The target was an RNA-binding protein from unclassified Candidatus Omnitrophota.

Target sequence: MLDGILRNLGGGKVSQAGILGAVWAKAIGEAGAKHAKPMDIREGVLIVHVDSSSWLHKLTMEKMKILAQIKNELGESQVKDIKLRIGER

Starting antibody Fv, numbered sequentially along each chain: VH: EVQLVESGAEVKKPGSSVKVSCKASGGTFNSGQISWVRQAPGQGLEWMGRIYLLDQMARYAQKFQGRVTITADESTSTAYMELSSLRSEDTAVYYCARKIIPPSGSARAYWGQGTTVTVSS VL: QSALTQPASVSGSLGQSVTISCTGTSSDVGDLTYVSWYQQHPGKAPNLMIYDTNRASGVSNRFSGSKSGNTASLTISGLQAEDEADYYCSSETSNDLLVFGGGTKLTVL

Co-folded model of the target and the binder:
């Protein structure tokens, strides 16, 4: 859970569609959000699990676009990079 | 093409409140963020807080916590900053501002024209 | 009192170069990765000049930004009369708060 990491939203714990989830879905689209899920932020690196190599490749090609949108929505210092891994959503 | 237009100058008495508006045009108003920055005469820039338009949650500088409220109305594309318990030290120009970071190309910032608030007895 | 320290003033002659420093002095400043630089002429709103180390849209290549350790620097080469202004750095803290430096008045001699 990424509760309280980005904005302390009254208890820190949010649903799976919390503020980071909403920003992520906006950045990659609702269809993409079903195939790629943010799992954790470690030292400014957003760890994302992707369920297939085709989605991994697609999101790797769009990384700069996704990162720019995350910075616009969440602030410049919250997420500095995105790491994509094949894994359970 | 993005423009921020602020409400007009205000003269206020100590102890009262002021609410400055910032109407946005030329862009979306359901994403990104709006910051409020003030500048007292002869002084530097002072960040007061921001609102995140996606969830309309605000963050405030510690100095203003408890006195400032930042809100937004998506239907009118307008952000608001309200400062309560005014003192003469709150005399300043109040700016709204927005920064946009594109995936490629150069960053851009948009500033309102500034709202002069004078607090005098 | 600002978490970002700038010299109060700097000066340089027409055609020369000047560098303005911005140093983090608080653990709340965090990483200086996204330091921005703003130029402000009297009576005007600030203009974004540098985001991180890159020039903002429409900014002359005479302006450059750099950083090393806890210090960010704005360098202005080929000084012109219109460069005379106040300059501010800003940075975001790890708690999603923004701070401005105290500002530097540049005088062109």
């Amino acid at each position: 859970m990424l509760d309280g990491i980005l904005r302390n939203l009254g208890g820190g714990k949010v649903s799976q569609a919390g503020i980071l989830g909403a920003v992520w879905a906006k950045a990659i689209g609702e269809a993409g959000a079903k195939h790629a899920k943010p799992m954790d932020i470690r030292e400014g690196v957003l760890i994302v699990h992707v369920d297939s190599s085709s989605w991994l490749h697609k999101l790797t090609m769009e990384k700069m676009k996704i990162l720019a949108q995350i910075k616009n929505e969440l602030g410049e210092s919250q997420v500095k990079d995105i790491k994509l891994r094949i894994g359970e959503r | 093409e993005v423009q921020l237009v602020e409400s007009g100058a205000e003269v206020k008495k100590p102890g009262s409140s002021v609410k400055v508006s910032c109407k946005a045009s030329g862009g979306t108003f359901n994403s990104g963020q709006i910051s409020w920055v003030r500048q007292a005469p002869g002084q530097g820039l002072e960040w007061m807080g921001r609102i995140y338009l996606l969830d309309q949650m605000a963050r405030y500088a510690q100095k203003f916590q408890g006195r400032v409220t930042i809100t937004a109305d998506e239907s009118t594309s307008t952000a608001y900053m309200e400062l309560s318990s005014l003192r003469s030290e709150d005399t300043a120009v109040y700016y709204c501002a927005r920064k946009i970071i594109p995936p490629s190309g150069s960053a851009r910032a948009y500033w309102g024209q500034g709202t002069t608030v004078t607090v005098s007895s | 009192q600002s978490a970002l320290t700038q010299p109060a003033s700097v000066s340089g002659s027409l055609g020369q170069s000047v560098t303005i420093s911005c140093t983090g002095t608080s653990s709340d400043v965090g990483d200086l990765t996204y330091v921005s630089w703003y130029q402000q002429h009297p009576g005007k709103a600030p203009n974004l000049m540098i985001y991180d180390t890159n020039r903002a849209s429409g900014v002359s290549n005479r302006f450059s930004g750099s950083k090393s350790g806890n210090t960010a620097s704005l360098t202005i080469s080929g000084l012109q009369a219109e460069d005379e202004a106040d300059y501010y750095c800003s940075s975001e803290t790890s708690n999603d708060l923004l701070v401005f430096g105290g500002g530097t008045k540049l005088t062109v001699l």

All structures and changes in binding described here were predicted by computation rather than observed in experiments.

The first candidate carried heavy Gly32Met, and its predicted affinity fell. In the starting design, this CDR-H1 glycine made a backbone hydrogen bond to target Glu73. With methionine, the complex could not be modelled reliably. A backbone lying so close to the target helix may have left little room for a side chain.

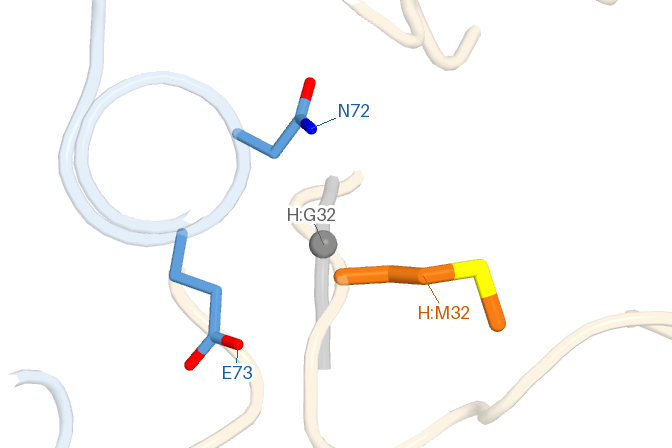
Heavy Gly32Met beside target Asn72 and Glu73, with the old residue in gray, the new one in orange and target residues in blue. In every panel, a dashed line is a polar contact in that particular model; the discussion ignores those that don't recur across predictions.

Heavy Tyr52Phe left predicted binding about the same. The CDR-H2 tyrosine had rested against target Arg7, Glu73 and Leu74, whereas phenylalanine met Asn72, Leu74 and Gly75 in a shifted pose. New hydrogen bonds to target Lys26, Gln69 and Asn72 may have offset the loss of some heavy Leu54 packing and of the salt bridge from heavy Asp55 to target Arg7.

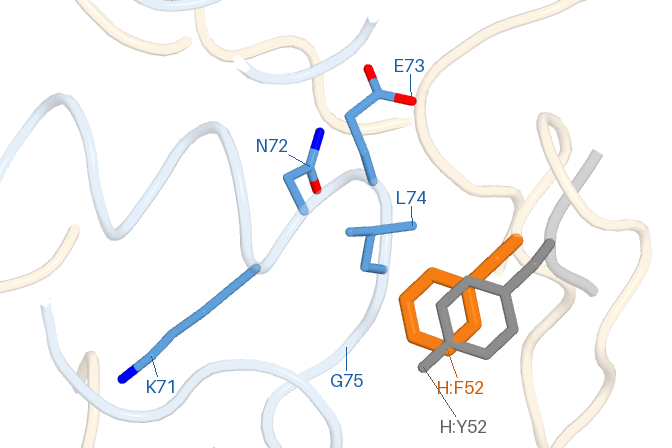
Heavy Tyr52Phe with target Lys71 to Gly75, the old binder superimposed on the new pose.

With heavy Asn30Asp, predicted binding was essentially unchanged. Both side chains only grazed target Lys26, and the added negative charge in CDR-H1 formed no salt bridge with it.

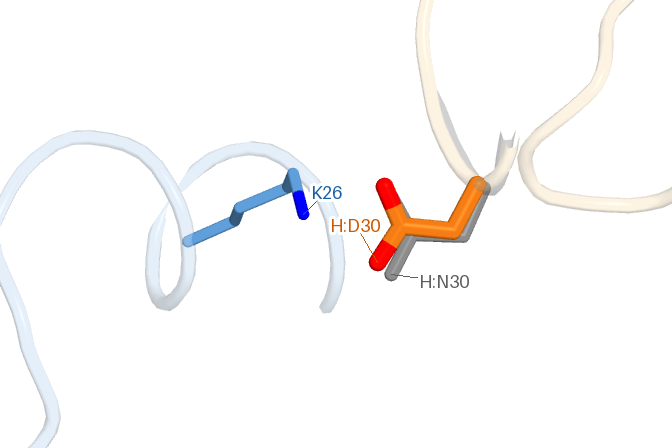
Heavy Asn30Asp near target Lys26.

Predicted binding was reduced by heavy Ser31Arg, so the starting design remained the running best. The serine had lain against target Lys26 and hydrogen-bonded to Glu73. Arginine yielded no dependable structure, although a long, positive side chain could plausibly have crowded the site or repelled the target lysine.

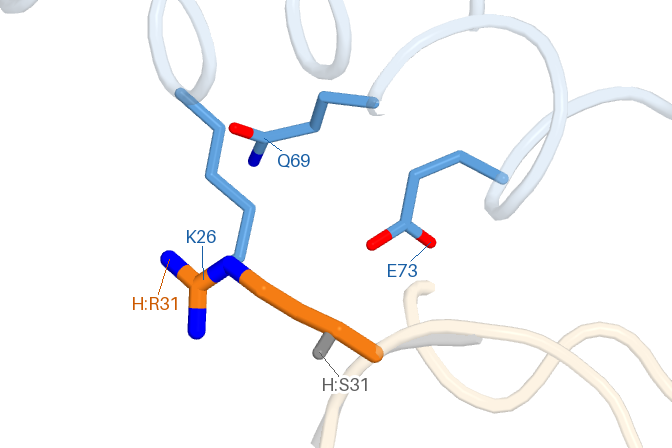
Heavy Ser31Arg superimposed on the earlier pose, with target Lys26, Gln69 and Glu73.

Heavy Tyr52Arg raised predicted affinity and became the running best. Arginine gave up the tyrosine's contacts with target Arg7, Glu73 and Leu74 and lay against Ile19. Heavy Gln33 gained a hydrogen bond to the backbone of target Glu73, and light Glu92 gained packing against target Ser77 and a hydrogen bond to its backbone. These gains apparently outweighed the loss of the heavy Asp55 salt bridge, the heavy Ser31 contact with target Lys26 and the light Thr93 hydrogen bond to target Ser77.

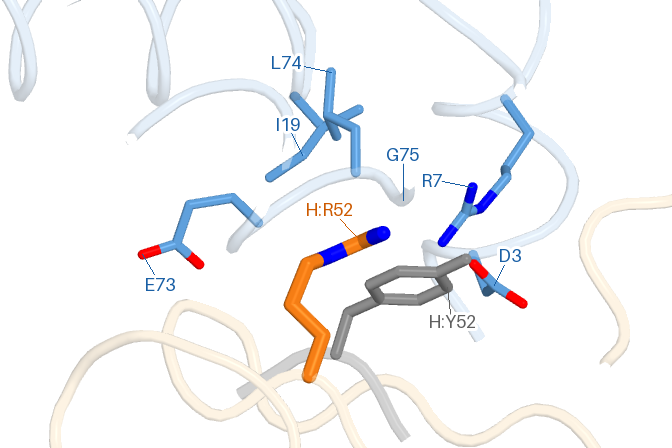
Heavy Tyr52Arg among target Asp3, Arg7, Ile19, Glu73, Leu74 and Gly75.

On this new background, heavy Ile101Val lowered predicted affinity. The CDR-H3 residue kept its backbone hydrogen bond to target Asn72 but no longer reached Glu76, and light Glu92 lost its packing against target Ser77. Valine is only one carbon smaller, which suggested that side-chain reach mattered here.

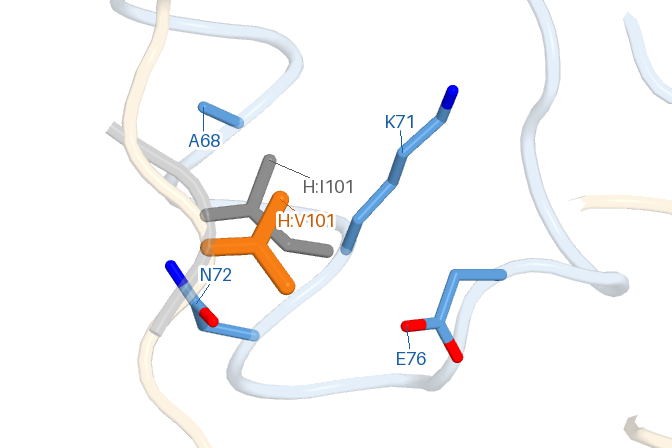
Heavy Ile101Val with target Ala68, Lys71, Asn72 and Glu76.

Heavy Ile100Phe made no appreciable difference to predicted binding and was not kept. Either residue merely brushed target Asn72, so the ring found little new surface to cover, although heavy Arg52 picked up a contact with target Leu74.

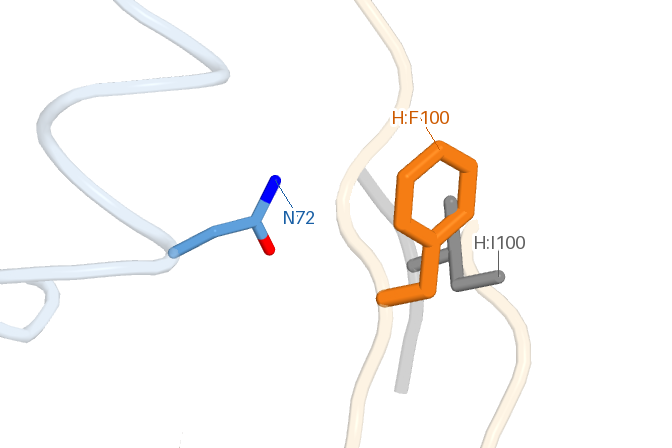
Heavy Ile100Phe near target Asn72.

Predicted affinity fell sharply with heavy Lys99Trp. The lysine had formed a salt bridge from CDR-H3 to Glu76 in a target loop, and the tryptophan candidate could not be placed on the target with confidence. Loss of the charge pair was a likely cause, though the bulk of the ring may also have contributed.

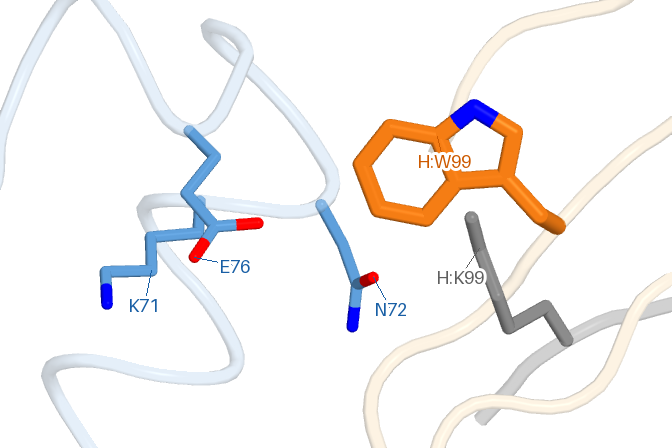
Heavy Lys99Trp with target Lys71, Asn72 and Glu76.

Heavy Pro103Ile greatly reduced predicted binding. Proline had sat against Lys65 on a target helix, and no trustworthy arrangement emerged for its replacement. Since isoleucine is also nonpolar, the loss may have reflected the compact shape of proline or its restraint of the CDR-H3 backbone.

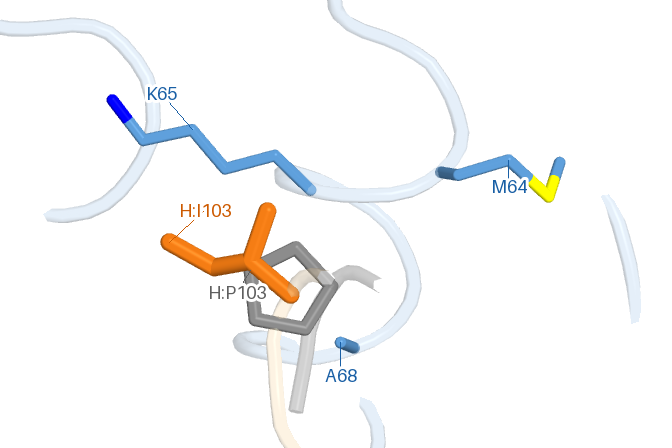
Heavy Pro103Ile superimposed on the earlier pose, with target Met64, Lys65 and Ala68.

With heavy Pro102Asn, predicted affinity rose, and the edit joined heavy Tyr52Arg in the running best. Neither proline nor asparagine made more than glancing contact with target Ala68. Elsewhere, heavy Ser31 regained its packing against target Lys26, while light Glu92 lost its packing against target Ser77. This exchange did not clearly explain the gain; removing proline may have let the loop settle more favorably.

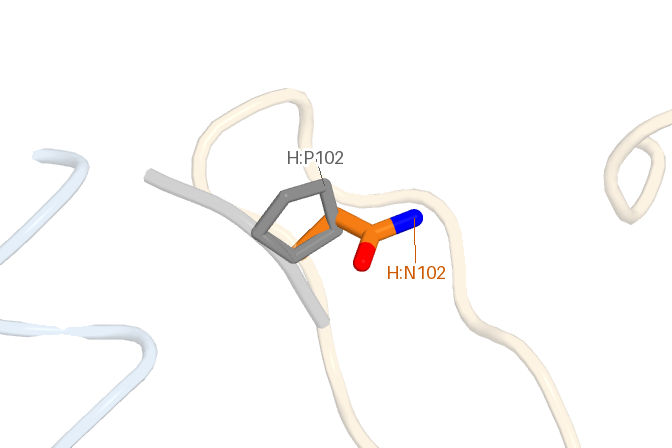
Heavy Pro102Asn, with no target residue near enough to be drawn.

Heavy Ile100Phe was then tried alongside heavy Asn102, and predicted binding again held level. The position still only skimmed target Asn72. Light Thr93 recovered its backbone hydrogen bond to target Ser77, but heavy Ser31 lost its contact with target Lys26, and the edit was set aside.

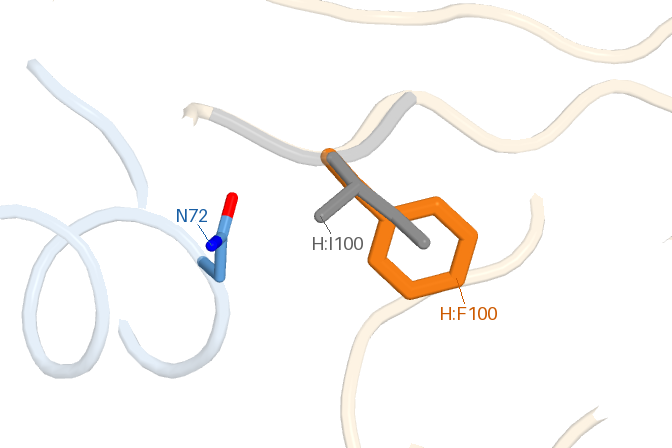
Heavy Ile100Phe on the heavy Asn102 background, near target Asn72.

Heavy Arg52Lys caused a large fall in predicted affinity. Whereas arginine had lain against target Ile19, lysine contacted Asn72 and formed a salt bridge with Glu73 as the pose shifted. Heavy Ser31 and Leu54 lost their packing against target Lys26 and Ala22, respectively, and heavy Gln33 lost its hydrogen bond to the target Glu73 backbone. Positive charge alone therefore seemed insufficient, and the greater length or flat guanidinium group of arginine probably mattered.

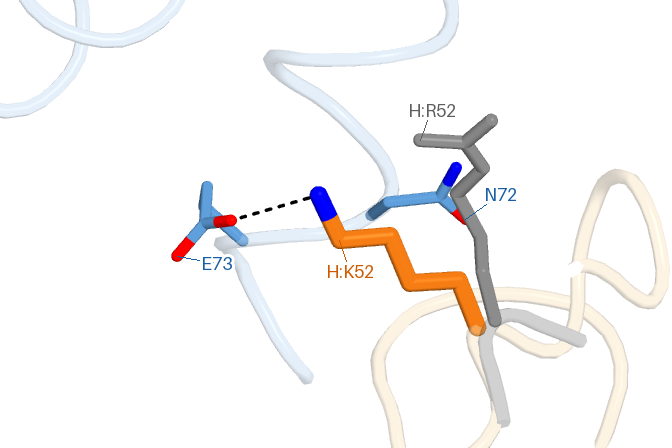
Heavy Arg52Lys with target Asn72 and Glu73, the old binder superimposed on the new pose.

Predicted binding was improved by heavy Asn102Leu, which was carried into the running best. Like its predecessors, leucine scarcely reached target Ala68, but a hydrogen bond appeared between light Thr33 and target Lys80. Both a polar and a nonpolar residue had now outperformed proline, consistent with an indirect effect on loop conformation. The local contacts did not show why leucine surpassed asparagine.

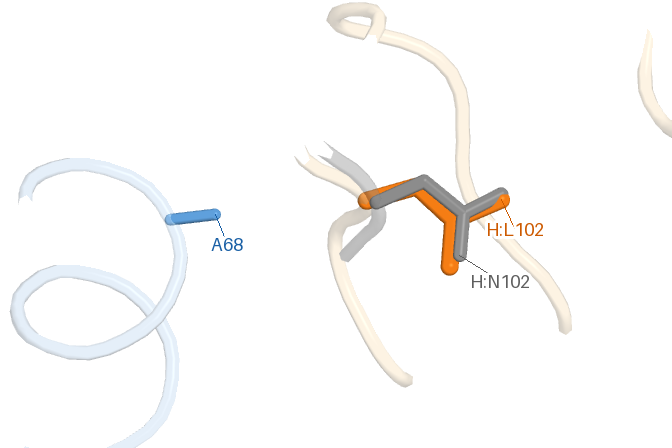
Heavy Asn102Leu near target Ala68.

With heavy Arg52Val, predicted binding was strongly reduced. Arginine by this stage lay against both target Ile19 and Glu73, and valine hardly reached either. Heavy Gln33 moved its hydrogen bond from the backbone of target Glu73 to that of Asn72, heavy Leu54 lost target Val23, and light Tyr51 lost its hydrogen bond to target Glu76. The short, branched side chain appeared unable to span the site or support the surrounding contacts.

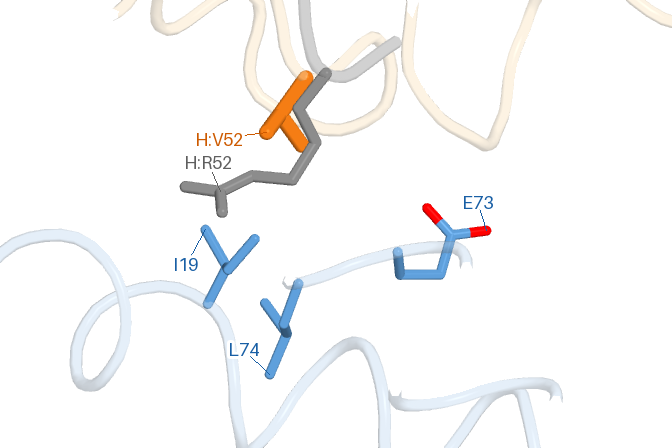
Heavy Arg52Val with target Ile19, Glu73 and Leu74.

Heavy Ile100Val left predicted affinity roughly where it was and was not retained. Contact with target Asn72 stayed marginal, which may explain why the position tolerated both a smaller and a larger hydrophobic residue.

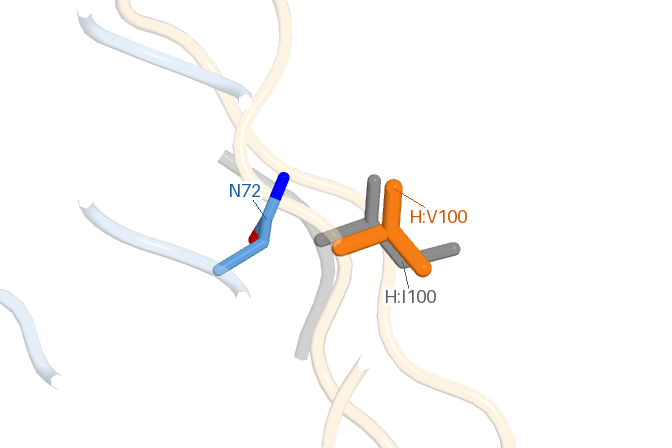
Heavy Ile100Val near target Asn72.

Heavy Asp55Trp produced no clear change in predicted binding and was not adopted. Aspartate had touched only target Ile19, while tryptophan also covered Val23, Glu73 and Leu74. Heavy Leu54 gained packing against target Lys26, and light Ser94 a backbone hydrogen bond to target Gln78. However, heavy Arg52 lost target Ile19, and hydrogen bonds from heavy Gln33 to target Glu73 and from light Glu92 to target Ser77 disappeared. The ring seemed to trade existing contacts for new ones of similar worth.

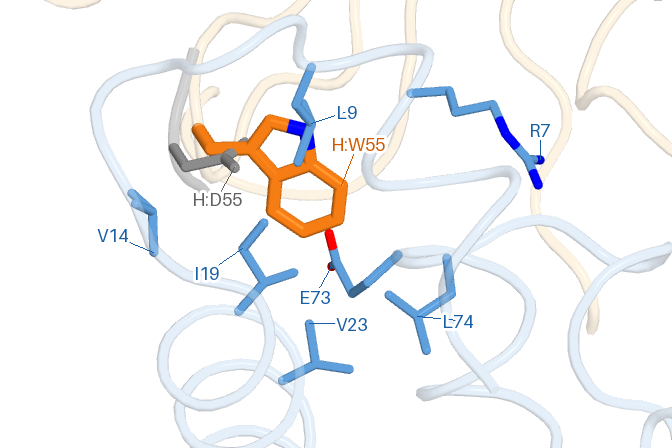
Heavy Asp55Trp among target Arg7, Leu9, Val14, Ile19, Val23, Glu73 and Leu74.

The best design overall was heavy Tyr52Arg + Pro102Leu, which had a confidently modelled interface and far higher predicted affinity than the start.

Final sequence: VH: EVQLVESGAEVKKPGSSVKVSCKASGGTFNSGQISWVRQAPGQGLEWMGRIRLLDQMARYAQKFQGRVTITADESTSTAYMELSSLRSEDTAVYYCARKIILPSGSARAYWGQGTTVTVSS VL: QSALTQPASVSGSLGQSVTISCTGTSSDVGDLTYVSWYQQHPGKAPNLMIYDTNRASGVSNRFSGSKSGNTASLTISGLQAEDEADYYCSSETSNDLLVFGGGTKLTVL

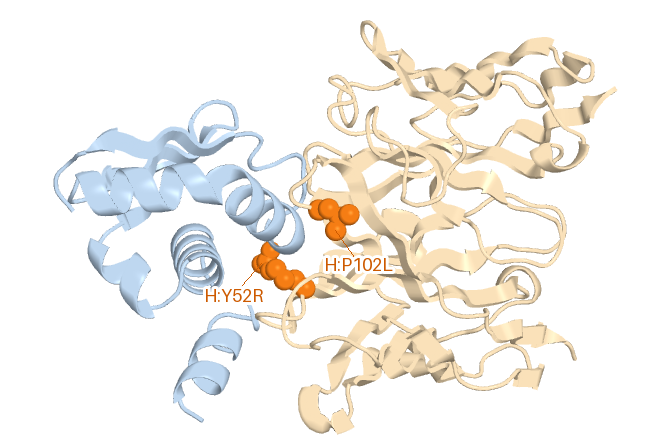
The whole final complex, with the target in pale blue, the binder in pale orange and the side chains of heavy Tyr52Arg + Pro102Leu as orange spheres.

Taken together, the predictions favored a binder that met the target from Lys71 to Lys80 with polar contacts while covering the helical patch of Ile19, Ala22 and Val23. Arginine was the best residue tried at heavy position 52, where it linked these regions, and heavy Leu54 supplied nonpolar packing on the patch. CDR-H1 fared best with the small heavy Ser31 and Gly32 beside target Lys26 and Glu73. In CDR-H3, the preferred residues were the positive heavy Lys99 opposite target Glu76, the hydrophobic heavy Ile101 and the compact heavy Pro103 against target Lys65, with leucine in place of proline at heavy position 102. Light Thr33, Tyr34, Tyr51, Glu92 and Asp96 added hydrogen bonds, although their preferences were not tested.

The predictions argued against long side chains at heavy positions 31 and 32, lysine or valine at 52, tryptophan at 99, shortening at 101 and isoleucine at 103. The edits tried at heavy positions 30, 55 and 100 brought no predicted benefit, whether they lay at the margin of the interface or covered more of the target at the expense of neighboring contacts.